# Substitutions in a minibinder against an antibiotic biosynthesis monooxygenase

The target was an antibiotic biosynthesis monooxygenase from Alphaproteobacteria.

Target sequence: MADDRGPVLILIEYRIAQRDRAAFLSALERLSHARRRDGAYSWGVTEDAADPEIIVEWFMVESWAEHLRQHRRVSHADADVQGEVRRFHLSDDGPTVRHFLAVHARHGQTDR

Starting minibinder sequence: MSESEERIEERIKILRERAKDKDGREYWRFVFVNDGNPIKEFRIYAESDSDKLIAEVTMSDGTTIQLEEVPPPEDQ

Folding the sequences together gives this model.
């Protein structure tokens, strides 16, 4: 059965050269439309206060099952945009991706 | 600076910064203005006895959600 645990928070940390910042953010904005179409209901970008080359994309999806479907859809439908975004990242290892799953999620009511 | 670049720069005025809570625990604070977004802010903490990170998300209505870092999906 689908894993309906959630919500899930995804953080993606990029290191981006200052000269590429505008092009990177433009590509990332285009990627954000794919993430929202695929279920992300909160999306944002933050810059590290101490190191402006560090930019973090973050978004939430409703459940782990939804995240798995989103993950597969991105690799099918929007791989070109995702590839464009990732190519700005200053390491061949790719950006750091972290996933967080609610430990004690409130899915509405929890009466017992 | 073009209009497109100005719009993008407004989005990144939101910062990730290091902070400490009243008990001395260090965390990464993500603070942003996002009208209509259900999330107001979130914090990322490291647990002292593991490599696992903990997220605490504050919703726009003031409620909080605790999240635990999990492994990535295995469909690579």
């Amino acid at each position: 059965m689908a894993d309906d645990r959630g919500p899930v928070l995804i953080l993606i940390e990029y290191r981006i050269a200052q000269r590429d910042r505008a092009a990177f953010l433009s590509a990332l904005e285009r990627l954000s439309h794919a993430r929202r179409r695929d279920g992300a209901y909160s999306w944002g970008v933050t810059e590290d206060a101490a190191d402006p080359e560090i930019i973090v994309e973050w978004f939430m999806v409703e459940s782990w099952a939804e995240h798995l479907r989103q993950h597969r859809r991105v690799s099918h439908a929007d791989a070109d945009v995702q590839g464009e975004v990732r190519r700005f990242h200053l390491s061949d290892d790719g950006p750091t991706v972290r996933h967080f799953l609610a430990v004690h999620a409130r899915h509405g009511q929890t009466d017992r | 600076m073009s209009e497109s670049e100005e719009r993008i720069e407004e989005r990144i005025k939101i910062l990730r910064e290091r902070a400490k809570d009243k008990d001395g625990r260090e965390y990464w604070r993500f603070v942003f203005v996002n009208d209509g977004n259900p999330i107001k802010e979130f914090r990322i903490y490291a647990e002292s006895d593991s490599d696992k990170l903990i997220a605490e998300v504050t919703m726009s209505d003031g409620t909080t959600i605790q999240l635990e870092e999990v492994p990535p999906p295995e469909d690579q």

All structures and binding outcomes described here came from computation, and none was measured.

## I8V

I8, in the binder's first helix, rested against target L25. Shortening it to valine was predicted to be tolerated, and the starting sequence remained the working design. V8 made no persistent contact with the target, which suggested that little depended on this side chain's reach.

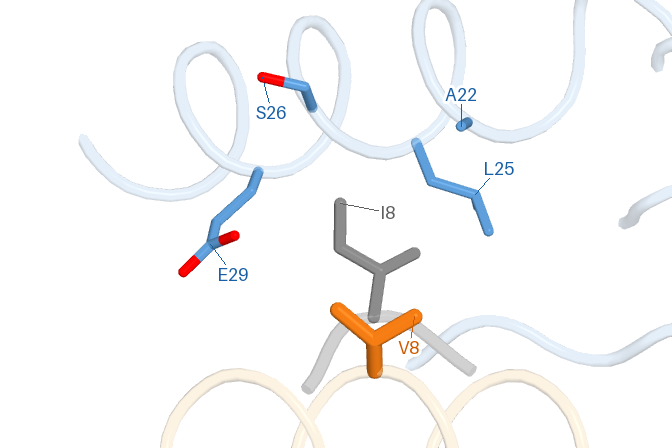
I8V beside target A22, L25, S26 and E29, with the old side chain in gray, the new one in orange and target residues in blue. These views use one predicted model apiece and draw its polar contacts as dashes; a bond that most other predictions lack is treated as absent in the text.

## A55Q

A55, in the binder's fourth strand, lay against the ring of target F100. The glutamine design was inferior by the score and was dropped. Q55 still touched F100, but nearby binder L53 lost both R98 and F100, while binder L67 traded target V8 for L9. A longer, polar side chain probably crowded a spot where a methyl group had fitted.

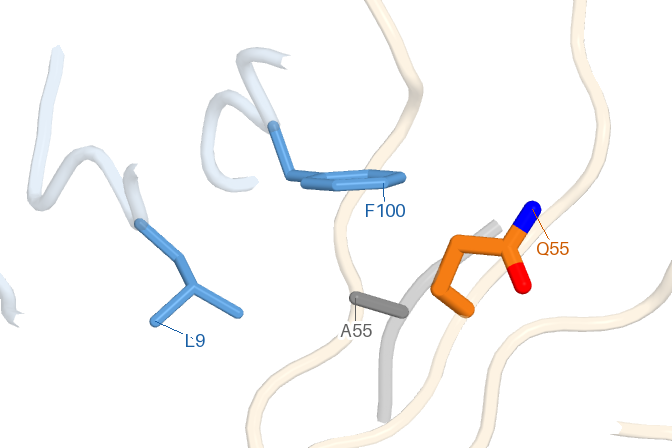
A55Q with target L9 and F100.

## I14G

I14, in the binder's first strand, packed against target T46, and its backbone was hydrogen-bonded to that of target E47. Removing the side chain was expected to enhance affinity, so I14G became the working design. G14 kept the backbone bond and gave up the T46 contact, and no new contact accounted for the gain. Glycine may have let the strands pair more comfortably, through its lack of bulk or its wider range of backbone angles.

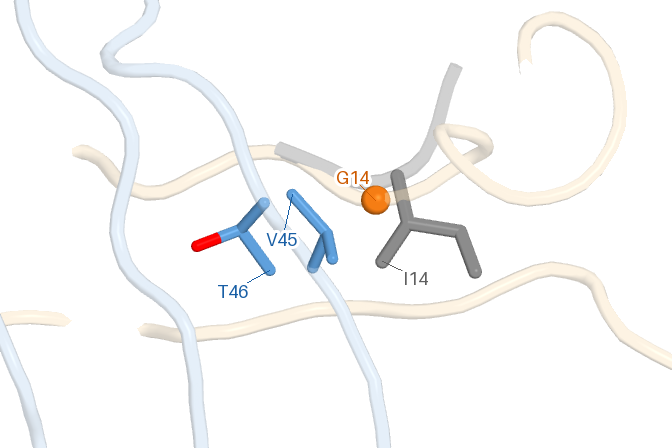
I14G with target V45 and T46.

## G14H

This design put histidine in place of binder G14, whose only contact was the backbone bond to target E47. The substitution was predicted to be damaging, and glycine stayed. The bond survived, but H14 found no packing partner and binder L15 lost its contact with E47. Far away, binder Q76 picked up target R72. The ring seemed to disturb the strand junction without adding anything there.

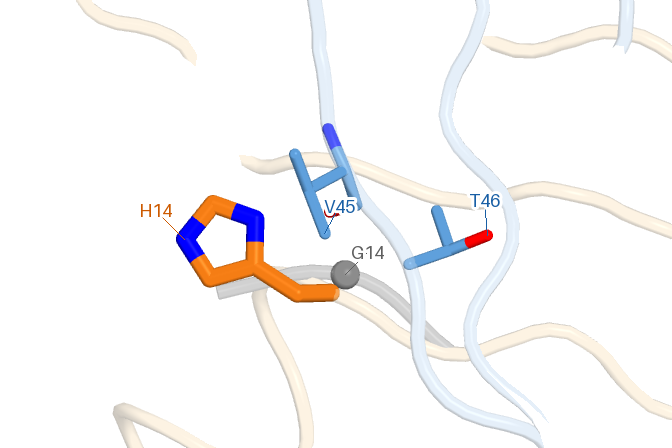
G14H with target V45 and T46.

## I39Y

I39 sat in a binder loop and touched target S42, W58 and M60. With tyrosine there, the design was superior by the score, and I39Y was carried forward.

Y39 kept W58 and M60 but left S42, as did binder N37 and P38. Binder F42 shifted from target L11 to M60, and further off, binder R11 gained target E29 and binder I12 gained E47. An aromatic ring plausibly suited the tryptophan and methionine surface, although the wider rearrangement could also have contributed.

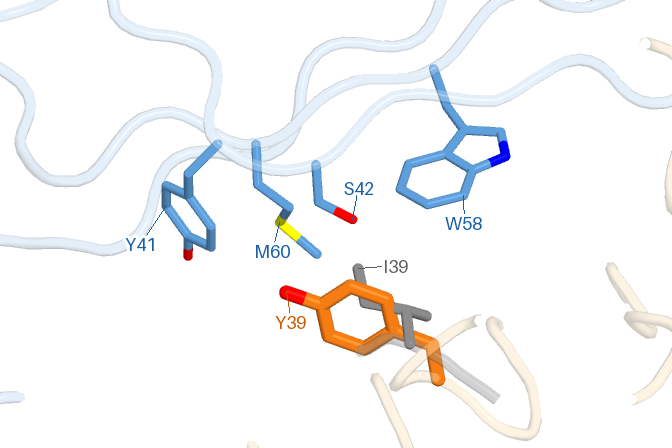
I39Y with target Y41, S42, W58 and M60.

## T64V

T64, in the binder's fifth strand, had no lasting contact with the target. Exchanging its hydroxyl for a methyl group left the score essentially level, and the working design was unchanged. V64 also stayed clear of the target, as might be expected for a side chain of the same shape outside the interface.

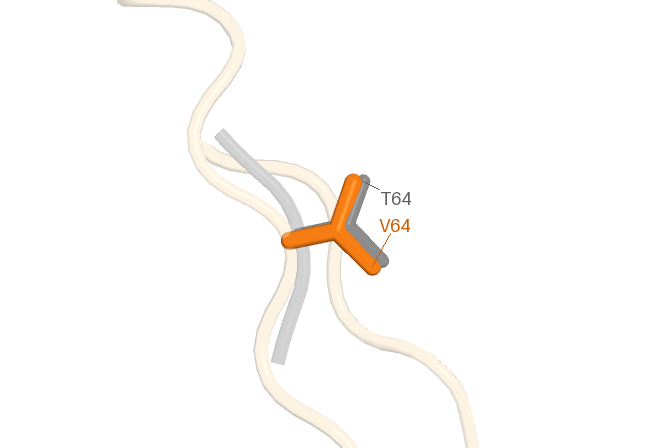
T64V, with no target residue near enough to be drawn.

## L67G/V70L

Binder L67, in the fifth strand, packed against target F100, L101 and A102. V70, in the following loop, touched target W64, H99 and L101 and made a backbone hydrogen bond to H99. Together the substitutions were expected to reduce affinity, and neither was kept.

L70 preserved the valine's contacts, whereas G67 only grazed the leucine's former partners. Binder I65 gained target H104, but binder I8, R11 and P73 lost target L25, E29 and H71, respectively. Stripping hydrophobic cover from position 67 was a plausible cause, though the two substitutions were never separated.

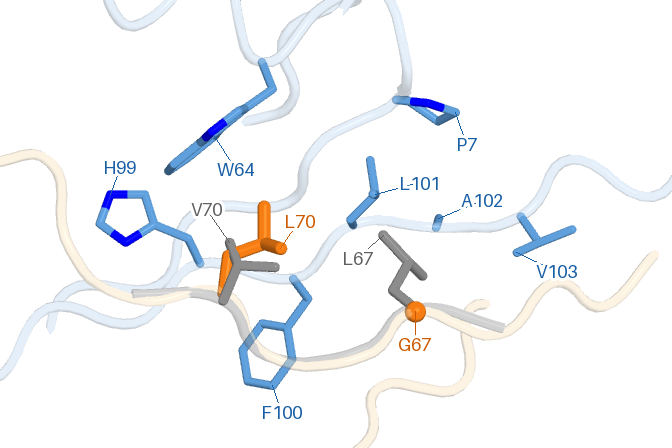
L67G/V70L with target P7, W64 and H99 through V103.

## G14L

Leucine was next placed at binder position 14, where glycine made its backbone bond to target E47. This design ranked as inferior by the score and was set aside. L14 held no stable target contact, not even that bond. Binder R11 lost target E29, F32 lost T46, and Y39 moved from W58 to Y41. Since isoleucine, histidine and leucine had all fared worse than glycine, the site appeared to disfavor bulk, whether polar or hydrophobic.

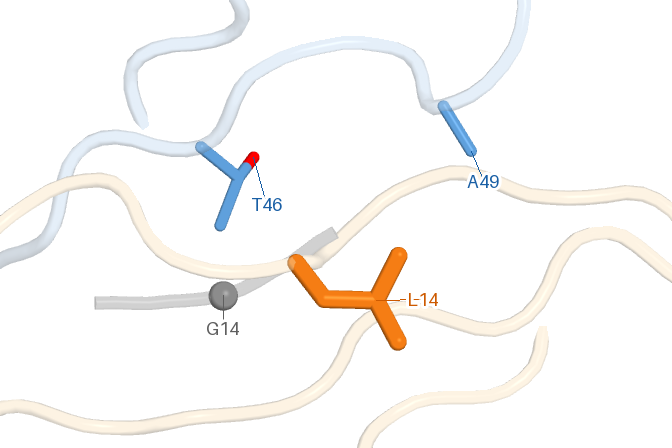
G14L with target T46 and A49.

## L53K

L53, in the binder's fourth strand, lay across target R98 and F100. Lysine was predicted to be tolerated but offered no clear gain, so leucine remained. K53 merely brushed R98 and no longer packed on F100. Like charges may have kept lysine and arginine apart, but the leucine's contacts seemed dispensable in any case.

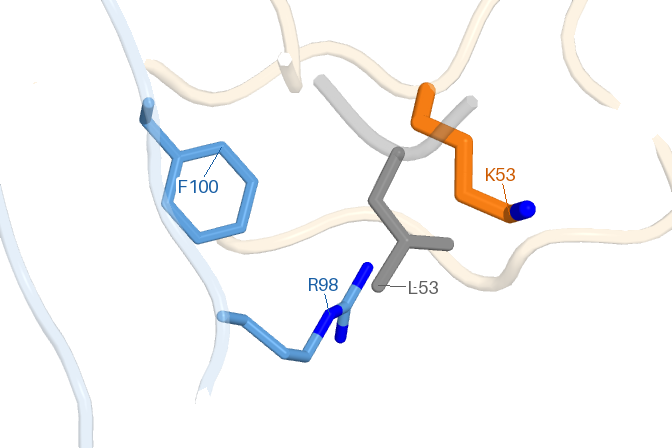
L53K with target R98 and F100.

## E69L/D75T

Binder E69, in the fifth strand, formed a salt bridge with target R98 and touched F100, while D75, in the C-terminal tail, only skimmed target H71. Replacing both acids was expected to leave affinity about the same, and the pair was not adopted. L69 packed against R98 and F100, and T75 had no regular partner. Hydrophobic contact may have compensated for the salt bridge, or the bridge may have been worth little, as is common at exposed sites.

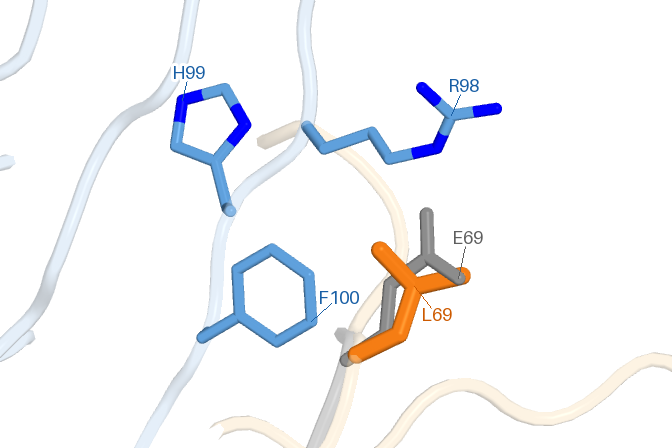
E69L with target R98, H99 and F100.

## L53W

Here binder L53, still resting on target R98 and F100, became tryptophan. The score hardly distinguished this design from the working design, which was retained. W53 touched the same residues, and in the first helix binder E5 and E9 gained target A22 and R21. With leucine, lysine and tryptophan all comparable, position 53 looked like a permissive edge of the interface.

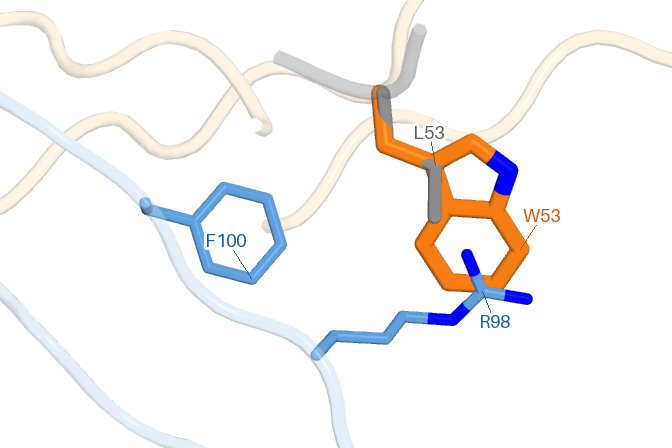
L53W with target R98 and F100.

## R11V/L67M

Binder R11, in the first helix, touched target E29 and W43 and formed a salt bridge with E29. Binder L67 covered target F100, L101 and A102. The double substitution was predicted to be advantageous and became the working design.

V11 gave up the salt bridge but still packed on E29 and W43 and added V45. M67 kept the leucine's partners and extended to target P7, V8 and L9, and binder E9 gained packing against target R21. Both new side chains thus reached more hydrophobic surface, and this design alone could not show which mattered.

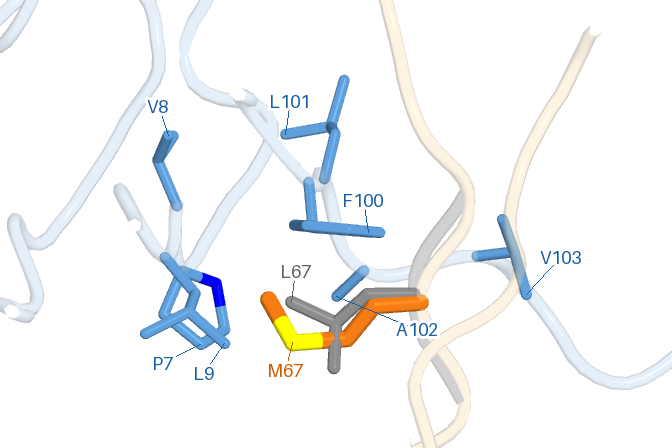
L67M with target P7 through L9 and F100 through V103.

## F42I/T64V

F42, in the binder's third strand, packed against target L9, W58 and M60, whereas T64 still lay off the interface. The combination was expected to reduce affinity and was discarded. I42 retained only L9, and V64 again had no steady contact. Binder V57 also lost target M60, and P73 lost H67. Because T64V alone had been neutral earlier, F42I was the likely cause: the shorter, branched side chain apparently could not span the patch that the ring had covered.

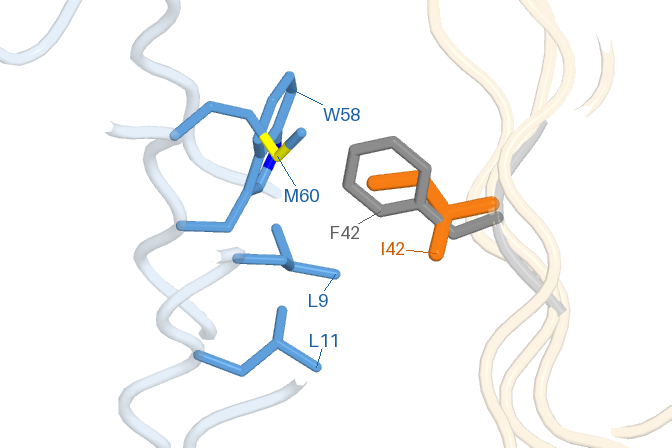
F42I with target L9, L11, W58 and M60.

## I65F

I65, in the binder's fifth strand, made only glancing contact with target A102. A phenylalanine there was predicted to be neutral and was not carried forward. F65 settled against target P7. Aromatic rings often pair well with proline, but this contact was probably too peripheral to matter.

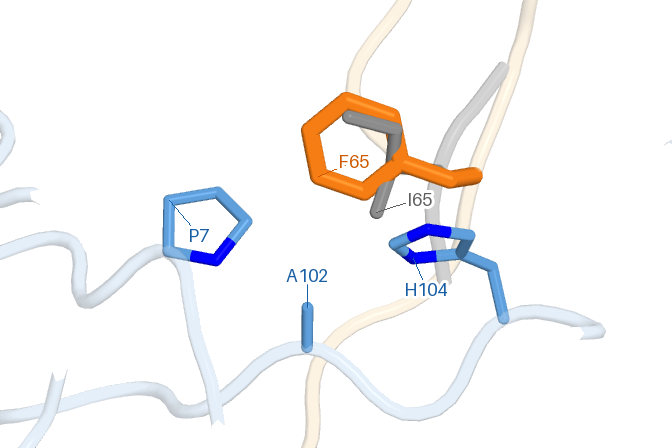
I65F with target P7, A102 and H104.

## I8L

By this stage binder I8 touched target A22, L25, S26 and E29. Its isomer leucine was roughly equivalent by the score, so isoleucine stayed. L8 kept all of these except E29. Taken with the valine result, this suggested that the target's helix accepted aliphatic side chains with little regard for their exact shape.

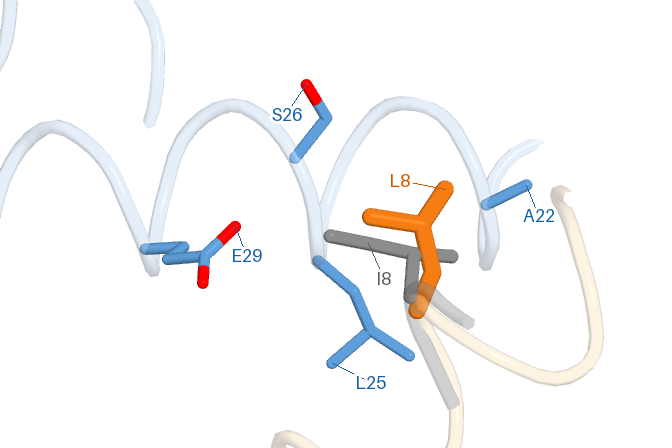
I8L with target A22, L25, S26 and E29.

## R16Q/E68Q

Binder R16, in the first strand, formed salt bridges with target E13 and D48, packed on D48 and V56, and made backbone bonds to E47 and A49. Binder E68, in the fifth strand, had a backbone bond to target L101 and touched V103. Changing both to glutamine was predicted to be damaging, and the charged residues were kept.

The backbone bonds all survived. Q16 hydrogen-bonded to T46 and D48 and packed on E47, D48 and V56, but the salt bridges were gone. Q68 lost V103, and binder P73 lost target H67. Removing a positive charge from an acidic site seemed the likelier cause, although an effect of E68Q could not be excluded.

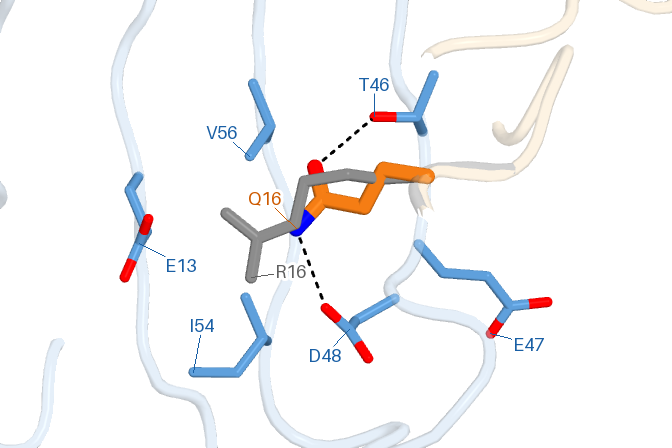
R16Q with target E13, T46, E47, D48, I54 and V56.

## M67L

Binder M67, which bridged target P7 through L9 and F100 through A102, was returned to leucine while V11 stayed in place. The reversion was expected to make little difference to affinity, and the working design kept methionine. L67 touched only the F100 to A102 stretch, and binder I65 took up P7. Methionine's extra reach therefore seemed unnecessary, which pointed to R11V as the main source of the pair's earlier gain.

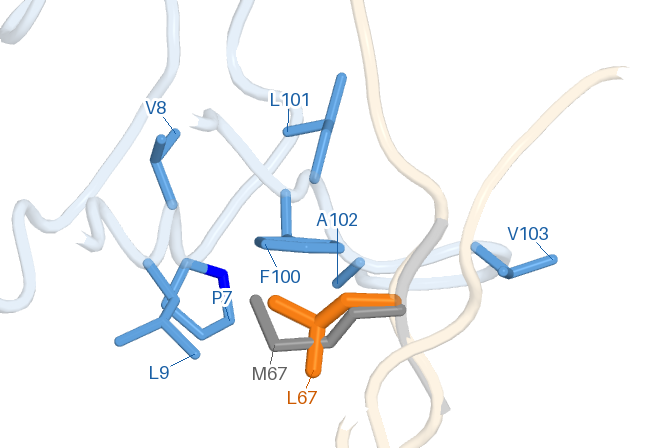
M67L with target P7 through L9 and F100 through V103.

## The overall best design: R11V/I14G/I39Y/L67M

The best design carried R11V/I14G/I39Y/L67M. It was far superior to the starting design by the score, and its interface was predicted with confidence.

Final sequence: MSESEERIEEVIKGLRERAKDKDGREYWRFVFVNDGNPYKEFRIYAESDSDKLIAEVTMSDGTTIQMEEVPPPEDQ

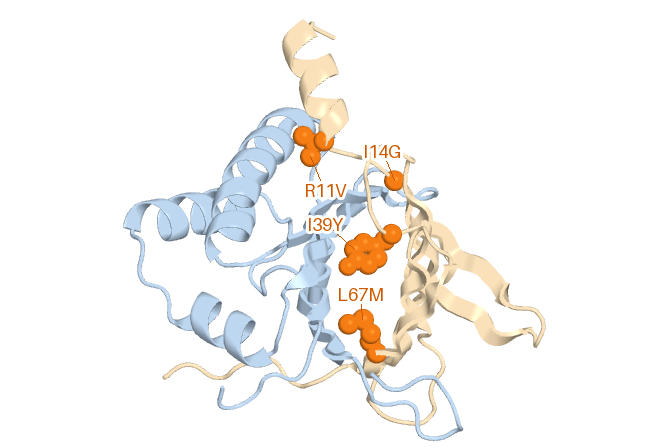
The final complex, with the target in pale blue, the binder in pale orange and side chains that differ from the start as orange spheres.

## What the predictions favored against this target

The modelled binder paired with the target's backbone in two places: residues 13, 14 and 16 with target V45, E47 and A49, and residues 66, 68 and 70 with target V103, L101 and H99. At the first junction, the predictions favored glycine at binder position 14 over every bulky residue tried. They also appeared to favor arginine at 16, facing target E13 and D48, though that evidence came from a double substitution.

Elsewhere the preference was largely for well-fitted nonpolar contact. It pointed to aromatic rings at binder positions 39 and 42 over target W58 and M60, a compact valine at 11 against W43 and V45, alanine at 55 against F100, and leucine or methionine at 67 along F100 through A102. Binder F30, F32, I44 and P73 also packed against the target but were never varied.

The predictions argued against bulk at binder position 14 and glutamine at 55, and more tentatively against trimming the side chains at 42 or 67 or neutralizing 16. Positions 8, 53, 64, 65, 69 and 75 accepted the replacements tried without clear benefit, so an added contact at these sites was not enough to raise predicted affinity.